# Fitting an antibody Fv to the BRCT domain of a DNA ligase

The chemical problem at this site was a mixed surface: a tryptophan and several aliphatic side chains lay among carboxylates, basic residues and exposed backbone. A binder had to cover the nonpolar parts while compensating the polar groups for any water it displaced.

The target was the BRCT domain of DNA ligase from Limosilactobacillus reuteri: NPDSEWNGRRVVLTGKLTEMTRGEAKSWLENHGAKVTESVSKKTDIVIAGADAGSKLTKAQNLGIDVWNEQQFSQAMKEEQ

The starting antibody Fv was: VH: EVKLVESEGGLVQPGSSMKFSCTASGFTISNYDMAWVRQVPGKGLEWVANINSYTGKKDYLDSLKSRFIISRDNAKNILYLQMSSLKSEDTATYYCARLFPPYIFEYWGQGTTLTVSS VL: DIVMTQSQKFMSTSVGDRVSVTCKASQNVDDRFAWYQQKPGQSPKALIYSISNRASGVPDRFTGSGSGTDFTLTINNVQSEDLAYFCQQYYDYTFTFGGGTKLEIK

The predicted pose of the binder on its target:
């Protein structure tokens, strides 16, 4: 969706989500124009971190990448509707 | 509807202190990075301070960090800017803003004007 | 600090024209670059992010281009409410804005 705030955003998902699966989150993001990738880099725009997020969250924090928890992501999804 | 409303501005003397508040509606303030940006008459925009939604970390324009404090009251859904030792160069319109990752100023308040004049 | 320079403070134009606003960064900012619009009596509004991605609700008459240090906002079909444009870098945990370019619409 080129008219979405997510269009062109490079997103990494990590940890366990409770309101949706990571596959559902990935599909939603891609349908809104985001690029979902497996590795955190300086080009990453945001990391969405569920429970027990591990090394990807640590890397995002070390690189200064924006991090949202699941509730923040869920609220942003509602705003897009 | 996302809405940000800054408190009333004012005219103060150099050396004074002032505190602006920004009341947020339509969203929970703790979910988003929030910032203050100012616009000096005839000049461009200048980032003042921001607070990170995930870590709570506060960052400031280097020249302002000794005199300005950003804070928030999550229960009241209000963002604050405490300004001390005000100088004439602090005269500006101050905007409250909500950021979208990474660091895009997505929603802005109407702005509030501070005038610092002897 | 990364300095963002908009060398033209004012640009004369007419409704319906095509105008290019430029911005130069003092160092490479990769694609961490955005444009903002400010209409008369209003607060700024995000227009373009990541050099060329339009923000939600922004019409396609606005296009962004450039890379690294040199960036251009192209405005097709200039309208009477188009007023001022500011560039922004957000590279490496910092934010700085350009001085702005104001369109003088005749």

All complexes here were modelled, and every binding outcome was a prediction rather than a measurement. Numbering runs sequentially along each chain, without an antibody scheme. Binder residues carry VH or VL, and residues with no chain label belong to the target.

## Round 1: VH E106M

The predicted effect of VH E106M on affinity was beneficial. This CDR-H3 glutamate had sat near the target's E5, whereas methionine made no lasting contact, so the gain probably came from relieving charge repulsion. Elsewhere, VH Y103 gained a backbone hydrogen bond to D66, and VL R32 lost its bond to the K42 backbone. The variant became the running best.

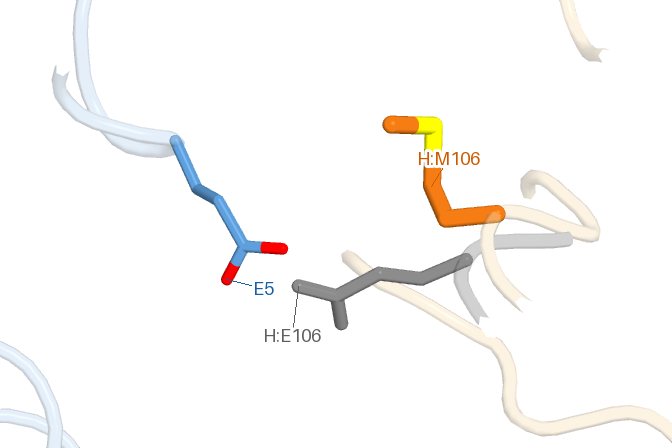
VH E106M beside target E5, with the old side chain gray, the new one orange and the target's residues blue. Here and below, any dashes link polar atoms that lie close in one sampled model; only those that persist from model to model count as bonds in the text.

## Round 2: VH Y32R

VH Y32R was computed to be neutral for binding. The CDR-H1 tyrosine had rested against W68 and E79 and hydrogen-bonded to the latter. Arginine kept the W68 contact and formed a salt bridge with E79, but VH F100 left W68 and VH Y103 lost hydrogen bonds to G64 and D66. Those losses may have cancelled the new ion pair, and the substitution was not kept.

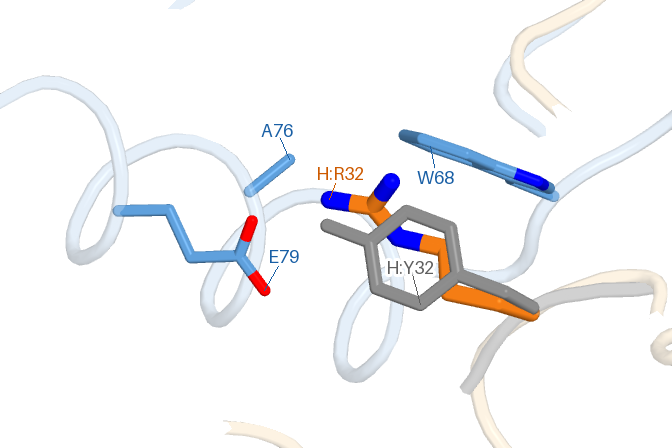
VH Y32R with target W68, A76 and E79.

## Round 3: VH Y103H

Against the target, the VH Y103H form was predicted to perform on a par with the running best. The CDR-H3 tyrosine had lain against I65 and D66 and bonded to the backbone of G64 and D66. Histidine gave up G64 and I65 but still packed and hydrogen-bonded at D66, while VL Y93 lost its packing against G64. The position apparently tolerated another aromatic ring, though tyrosine stayed.

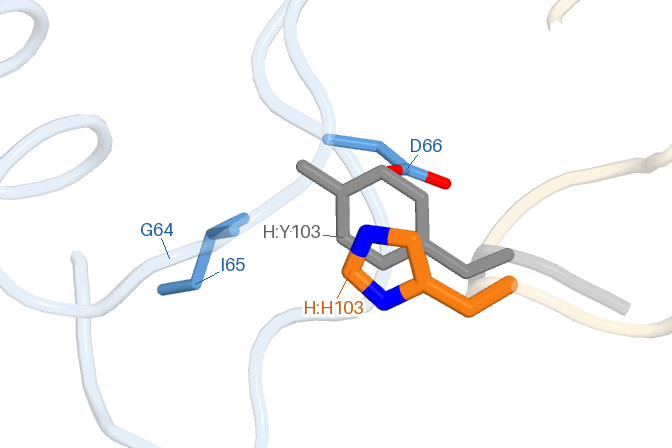
VH Y103H with target G64, I65 and D66.

## Round 4: VH Y54F + VH Y103L + VL R32S + VL Y49N

In summary, VH Y54F + VH Y103L + VL R32S + VL Y49N was a predicted setback. In CDR-H2, VH F54 held V67, W68 and N69 but no longer reached L57. VH L103 only grazed D66, VL S32 lost the bond to the L63 backbone, and VL N49 bonded to R9 without packing against it. New hydrogen bonds from CDR-L2 to R9 and N7 seemingly could not make up for the thinner interface. The set was dropped.

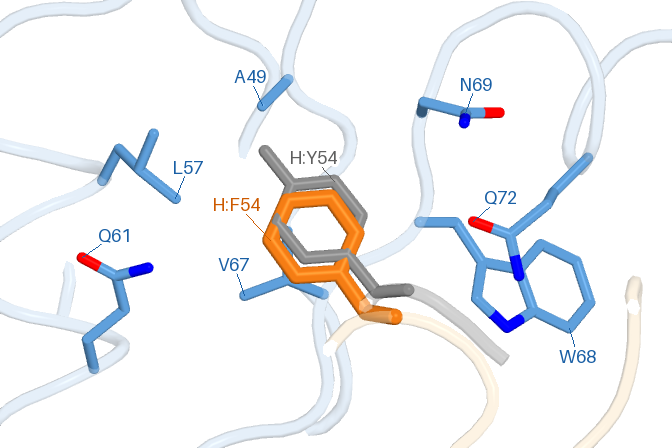
VH Y54F with target residues including L57, V67, W68 and N69.

## Round 5: VH F27H + VH N31Y + VH F100Q + VH P101W

After VH F27H + VH N31Y + VH F100Q + VH P101W, the binder was expected to bind far more loosely. No reliable pose emerged, so only the old contacts offered clues. VH F100 had nestled among E5, W6, R9 and W68, and VH P101 against I46, D66 and W68. A polar amide and a bulky indole plausibly disrupted this CDR-H3 core, although neither was tested alone. The running best stood.

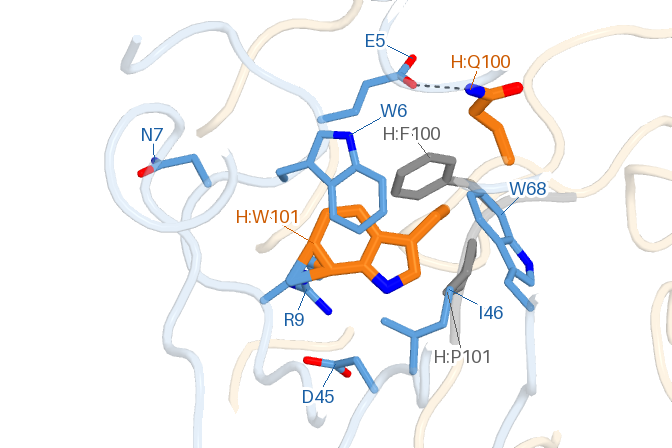
VH P101W and VH F100Q with target residues including W6, R9, I46 and W68.

## Round 6: VH N31Y + VH D33N + VH Y103F + VL A55L

The modelled effect of VH N31Y + VH D33N + VH Y103F + VL A55L on affinity was beneficial. In CDR-H1, VH Y31 kept the backbone bond to Q72 and spread across Q71, Q72 and Q75 on a target helix. VH D33 had faced the like charge of D66, and asparagine turned that into a hydrogen bond. VH F103 lost the tyrosine's bonds to target backbone but retained its packing on I65 and D66 and its own backbone bond to D66. VL L55 merely brushed R9.

Charge relief was an attractive explanation, but VH D33N was not isolated. All four substitutions entered the new running best.

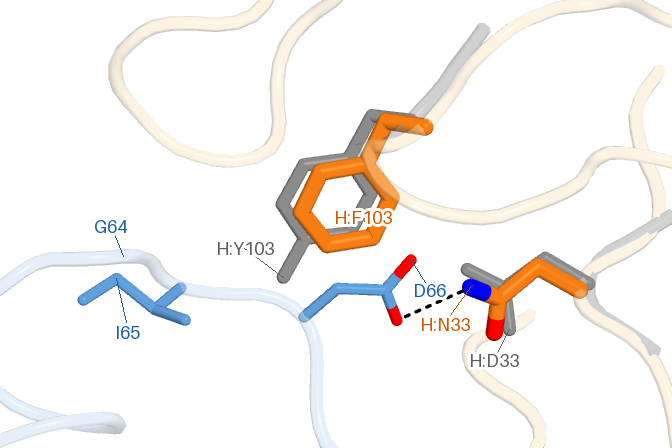
VH Y103F and VH D33N with target G64, I65 and D66.

## Round 7: VH T28S + VH L99F + VL R32E + VL Y93P

VH T28S + VH L99F + VL R32E + VL Y93P was computed to be strongly unfavorable for binding. It gave no trustworthy pose and was discarded. Neither VH residue had made steady contact, whereas VL R32 had bonded to the backbone of K42 and L63, and VL Y93 to that of I65. Glutamate and proline side chains cannot donate such bonds, which may have contributed.

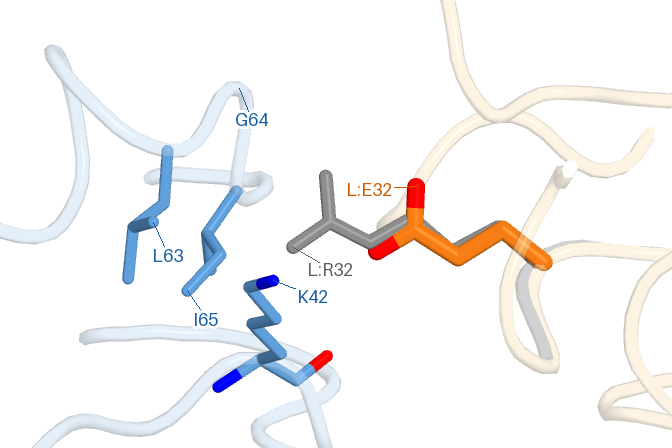
VL R32E, laid onto the earlier design's pose, with target K42, L63, G64 and I65.

## Round 8: VH F27H + VH S53D + VH F103T + VL Y93T

The VH F27H + VH S53D + VH F103T + VL Y93T form was predicted to perform far worse than the running best. VH H27 and VH D53 kept their predecessors' contacts. VH T103 hydrogen-bonded to D66 but lost the ring's packing, and VL T93 lost hold of G64 and I65. The links from VH N33 to D66 and VH R98 to E79 also disappeared. Stripping both aromatics from this target loop was a likely cost, and nothing was kept.

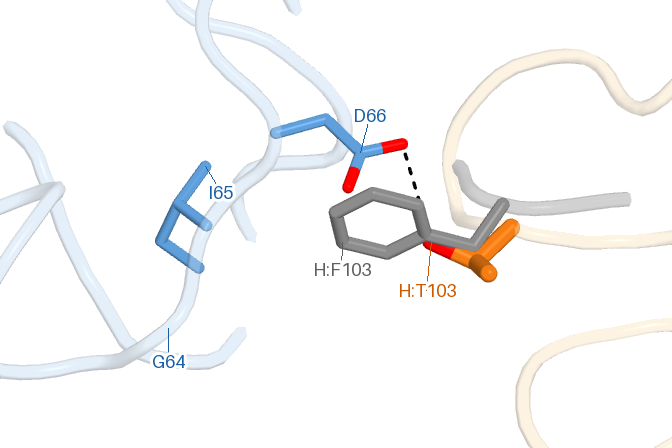
VH F103T with target G64, I65 and D66.

## Round 9: VH Y31R + VH Y32H + VH F100I + VH P102E

VH Y31R + VH Y32H + VH F100I + VH P102E amounted to a large predicted setback. The complex could not be modelled with confidence. VH P102 had rested on D45, so glutamate there probably introduced repulsion, while the VH Y32 and VH F100 rings on W68 were both replaced. The running best was unchanged.

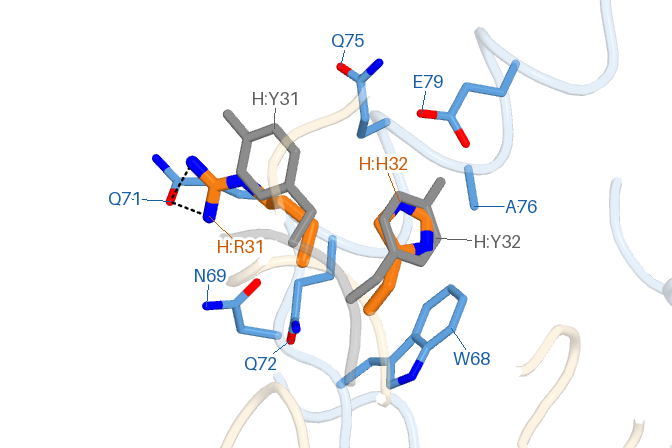
VH Y31R and VH Y32H with target residues including W68, Q72, Q75 and E79.

## Round 10: VH Y54R + VH R98K + VL S56W + VL Y93K

After VH Y54R + VH R98K + VL S56W + VL Y93K, much looser binding was expected. VH R54 only skimmed V67 and Q72, VH K98 lost the E79 salt bridge despite keeping its charge, and VL K93 found no stable partner. VL W56 did lie against D3 and S4, but the pose shifted and VH F103 lost its I65 packing and backbone bond to D66. No single cause could be assigned, and the set was rejected.

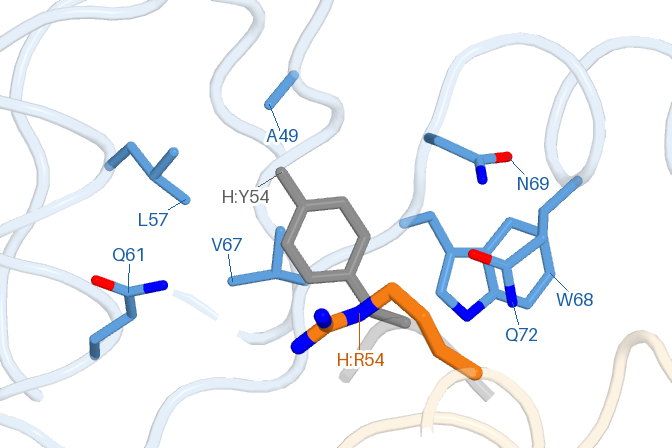
VH Y54R with target residues including L57, V67, W68 and Q72.

## Round 11: VH Y54I

The predicted effect of VH Y54I on affinity was detrimental. Isoleucine kept W68 and N69 and added Q72, but lost L57 and V67, and the VH N33 bond to D66 also went. This lone substitution suggested that hydrophobicity was not enough, and that a long, flat ring was better able to span the patch. Tyrosine was retained.

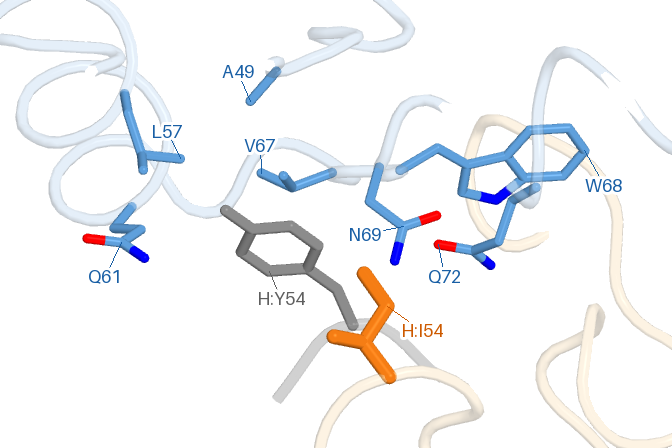
VH Y54I with target residues including L57, V67, W68 and N69.

## Round 12: VH Y54V + VL R32V + VL S50N + VL Y93Q

VH Y54V + VL R32V + VL S50N + VL Y93Q was modelled as highly unfavorable for binding. VH V54 hardly reached V67 and Q72, VL V32 lost the bonds to K42 and L63, and VL N50 and VL Q93 made only glancing contacts. VH F103 also lost its backbone bond to D66. Shrinking several contact residues at once probably explained the drop, and none was carried forward.

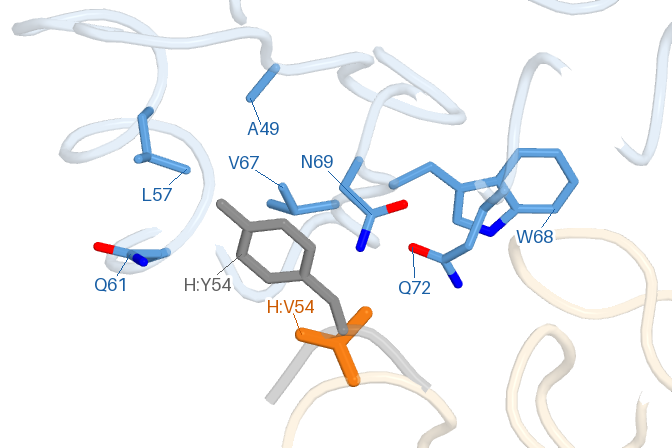
VH Y54V with target residues including L57, V67 and Q72.

## Round 13: VH Y31N

The VH Y31N reversion was predicted to perform about as well as the running best. Asparagine lost Q71 and Q75 but kept the packing and backbone bond at Q72, while VH R98 regained a salt bridge with E5. The tyrosine's extra surface therefore seemed to add little, pointing to the other substitutions for the gain in round 6. VH Y31 stayed in place.

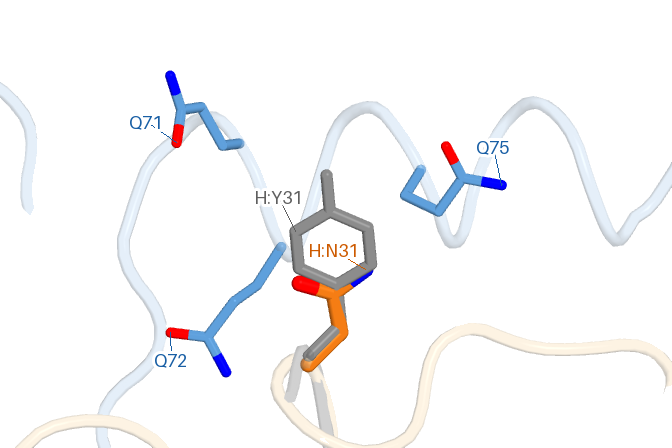
VH Y31N with target Q71, Q72 and Q75.

## Round 14: VH Y31W + VH Y32T + VH S53R + VH P102I

The computed verdict on VH Y31W + VH Y32T + VH S53R + VH P102I was a major setback. No dependable pose was available to explain it. Threonine may have been too short to replace VH Y32 at W68 and E79, the larger side chains may have crowded Q72, and losing proline may have reshaped CDR-H3. The variant was set aside.

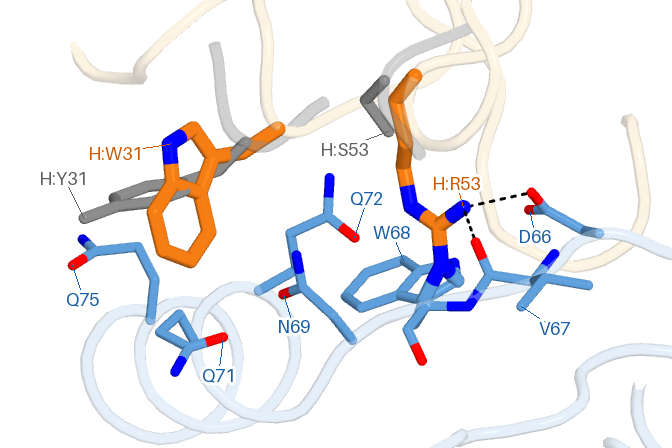
VH Y31W and VH S53R with target residues including W68, Q71, Q72 and Q75.

## Round 15: VH P101Y + VH Y107N + VL Y49Q + VL Y93F

After VH P101Y + VH Y107N + VL Y49Q + VL Y93F, the binder was expected to hold on far more weakly. Its placement was again uncertain. Tyrosine may not have fitted where VH P101 had met I46, D66 and W68, and the rings of VH Y107 on E5 and VL Y49 on R9 were removed at the same time. The running best stood.

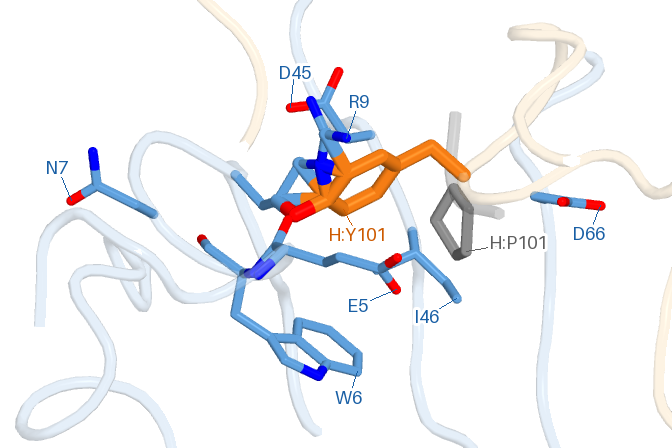
VH P101Y with target residues including R9, D45, I46 and D66.

## The resulting design

The overall best came from round 6 and carried VH N31Y + VH D33N + VH Y103F + VH E106M + VL A55L. It was predicted to bind far better than the start, with a confidently modelled interface.

Its sequence was: VH: EVKLVESEGGLVQPGSSMKFSCTASGFTISYYNMAWVRQVPGKGLEWVANINSYTGKKDYLDSLKSRFIISRDNAKNILYLQMSSLKSEDTATYYCARLFPPFIFMYWGQGTTLTVSS VL: DIVMTQSQKFMSTSVGDRVSVTCKASQNVDDRFAWYQQKPGQSPKALIYSISNRLSGVPDRFTGSGSGTDFTLTINNVQSEDLAYFCQQYYDYTFTFGGGTKLEIK

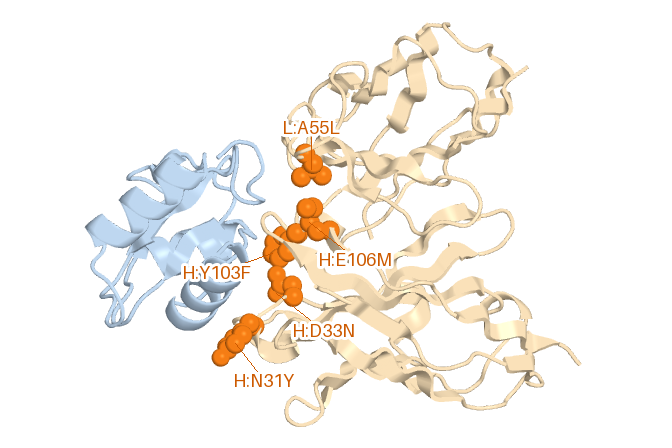
The whole final complex, with the target pale blue, the binder pale orange and side chains that differ from the start as orange spheres.

## What this target wanted

The predictions favored uncharged side chains near the target's E5 and D66, as with VH M106 and, less certainly, VH N33. They favored keeping VH F100, VH P101 and VH P102 over the surface around W6, R9, D45, I46 and W68, although these were only ever changed in combinations.

Around that core, the models preferred tyrosine at VH 54 to reach L57 and V67, an aromatic ring at VH 103 beside D66, and VL Y93 and VL R32 bonding to exposed backbone. VH Y32 and VH R98 served E79, while VH 31 accepted either asparagine or tyrosine. The predictions argued against acids facing acids, bulky replacements for the CDR-H3 prolines, and trading the rings at VH 54, VH 103 or VL 93 for small or flexible side chains.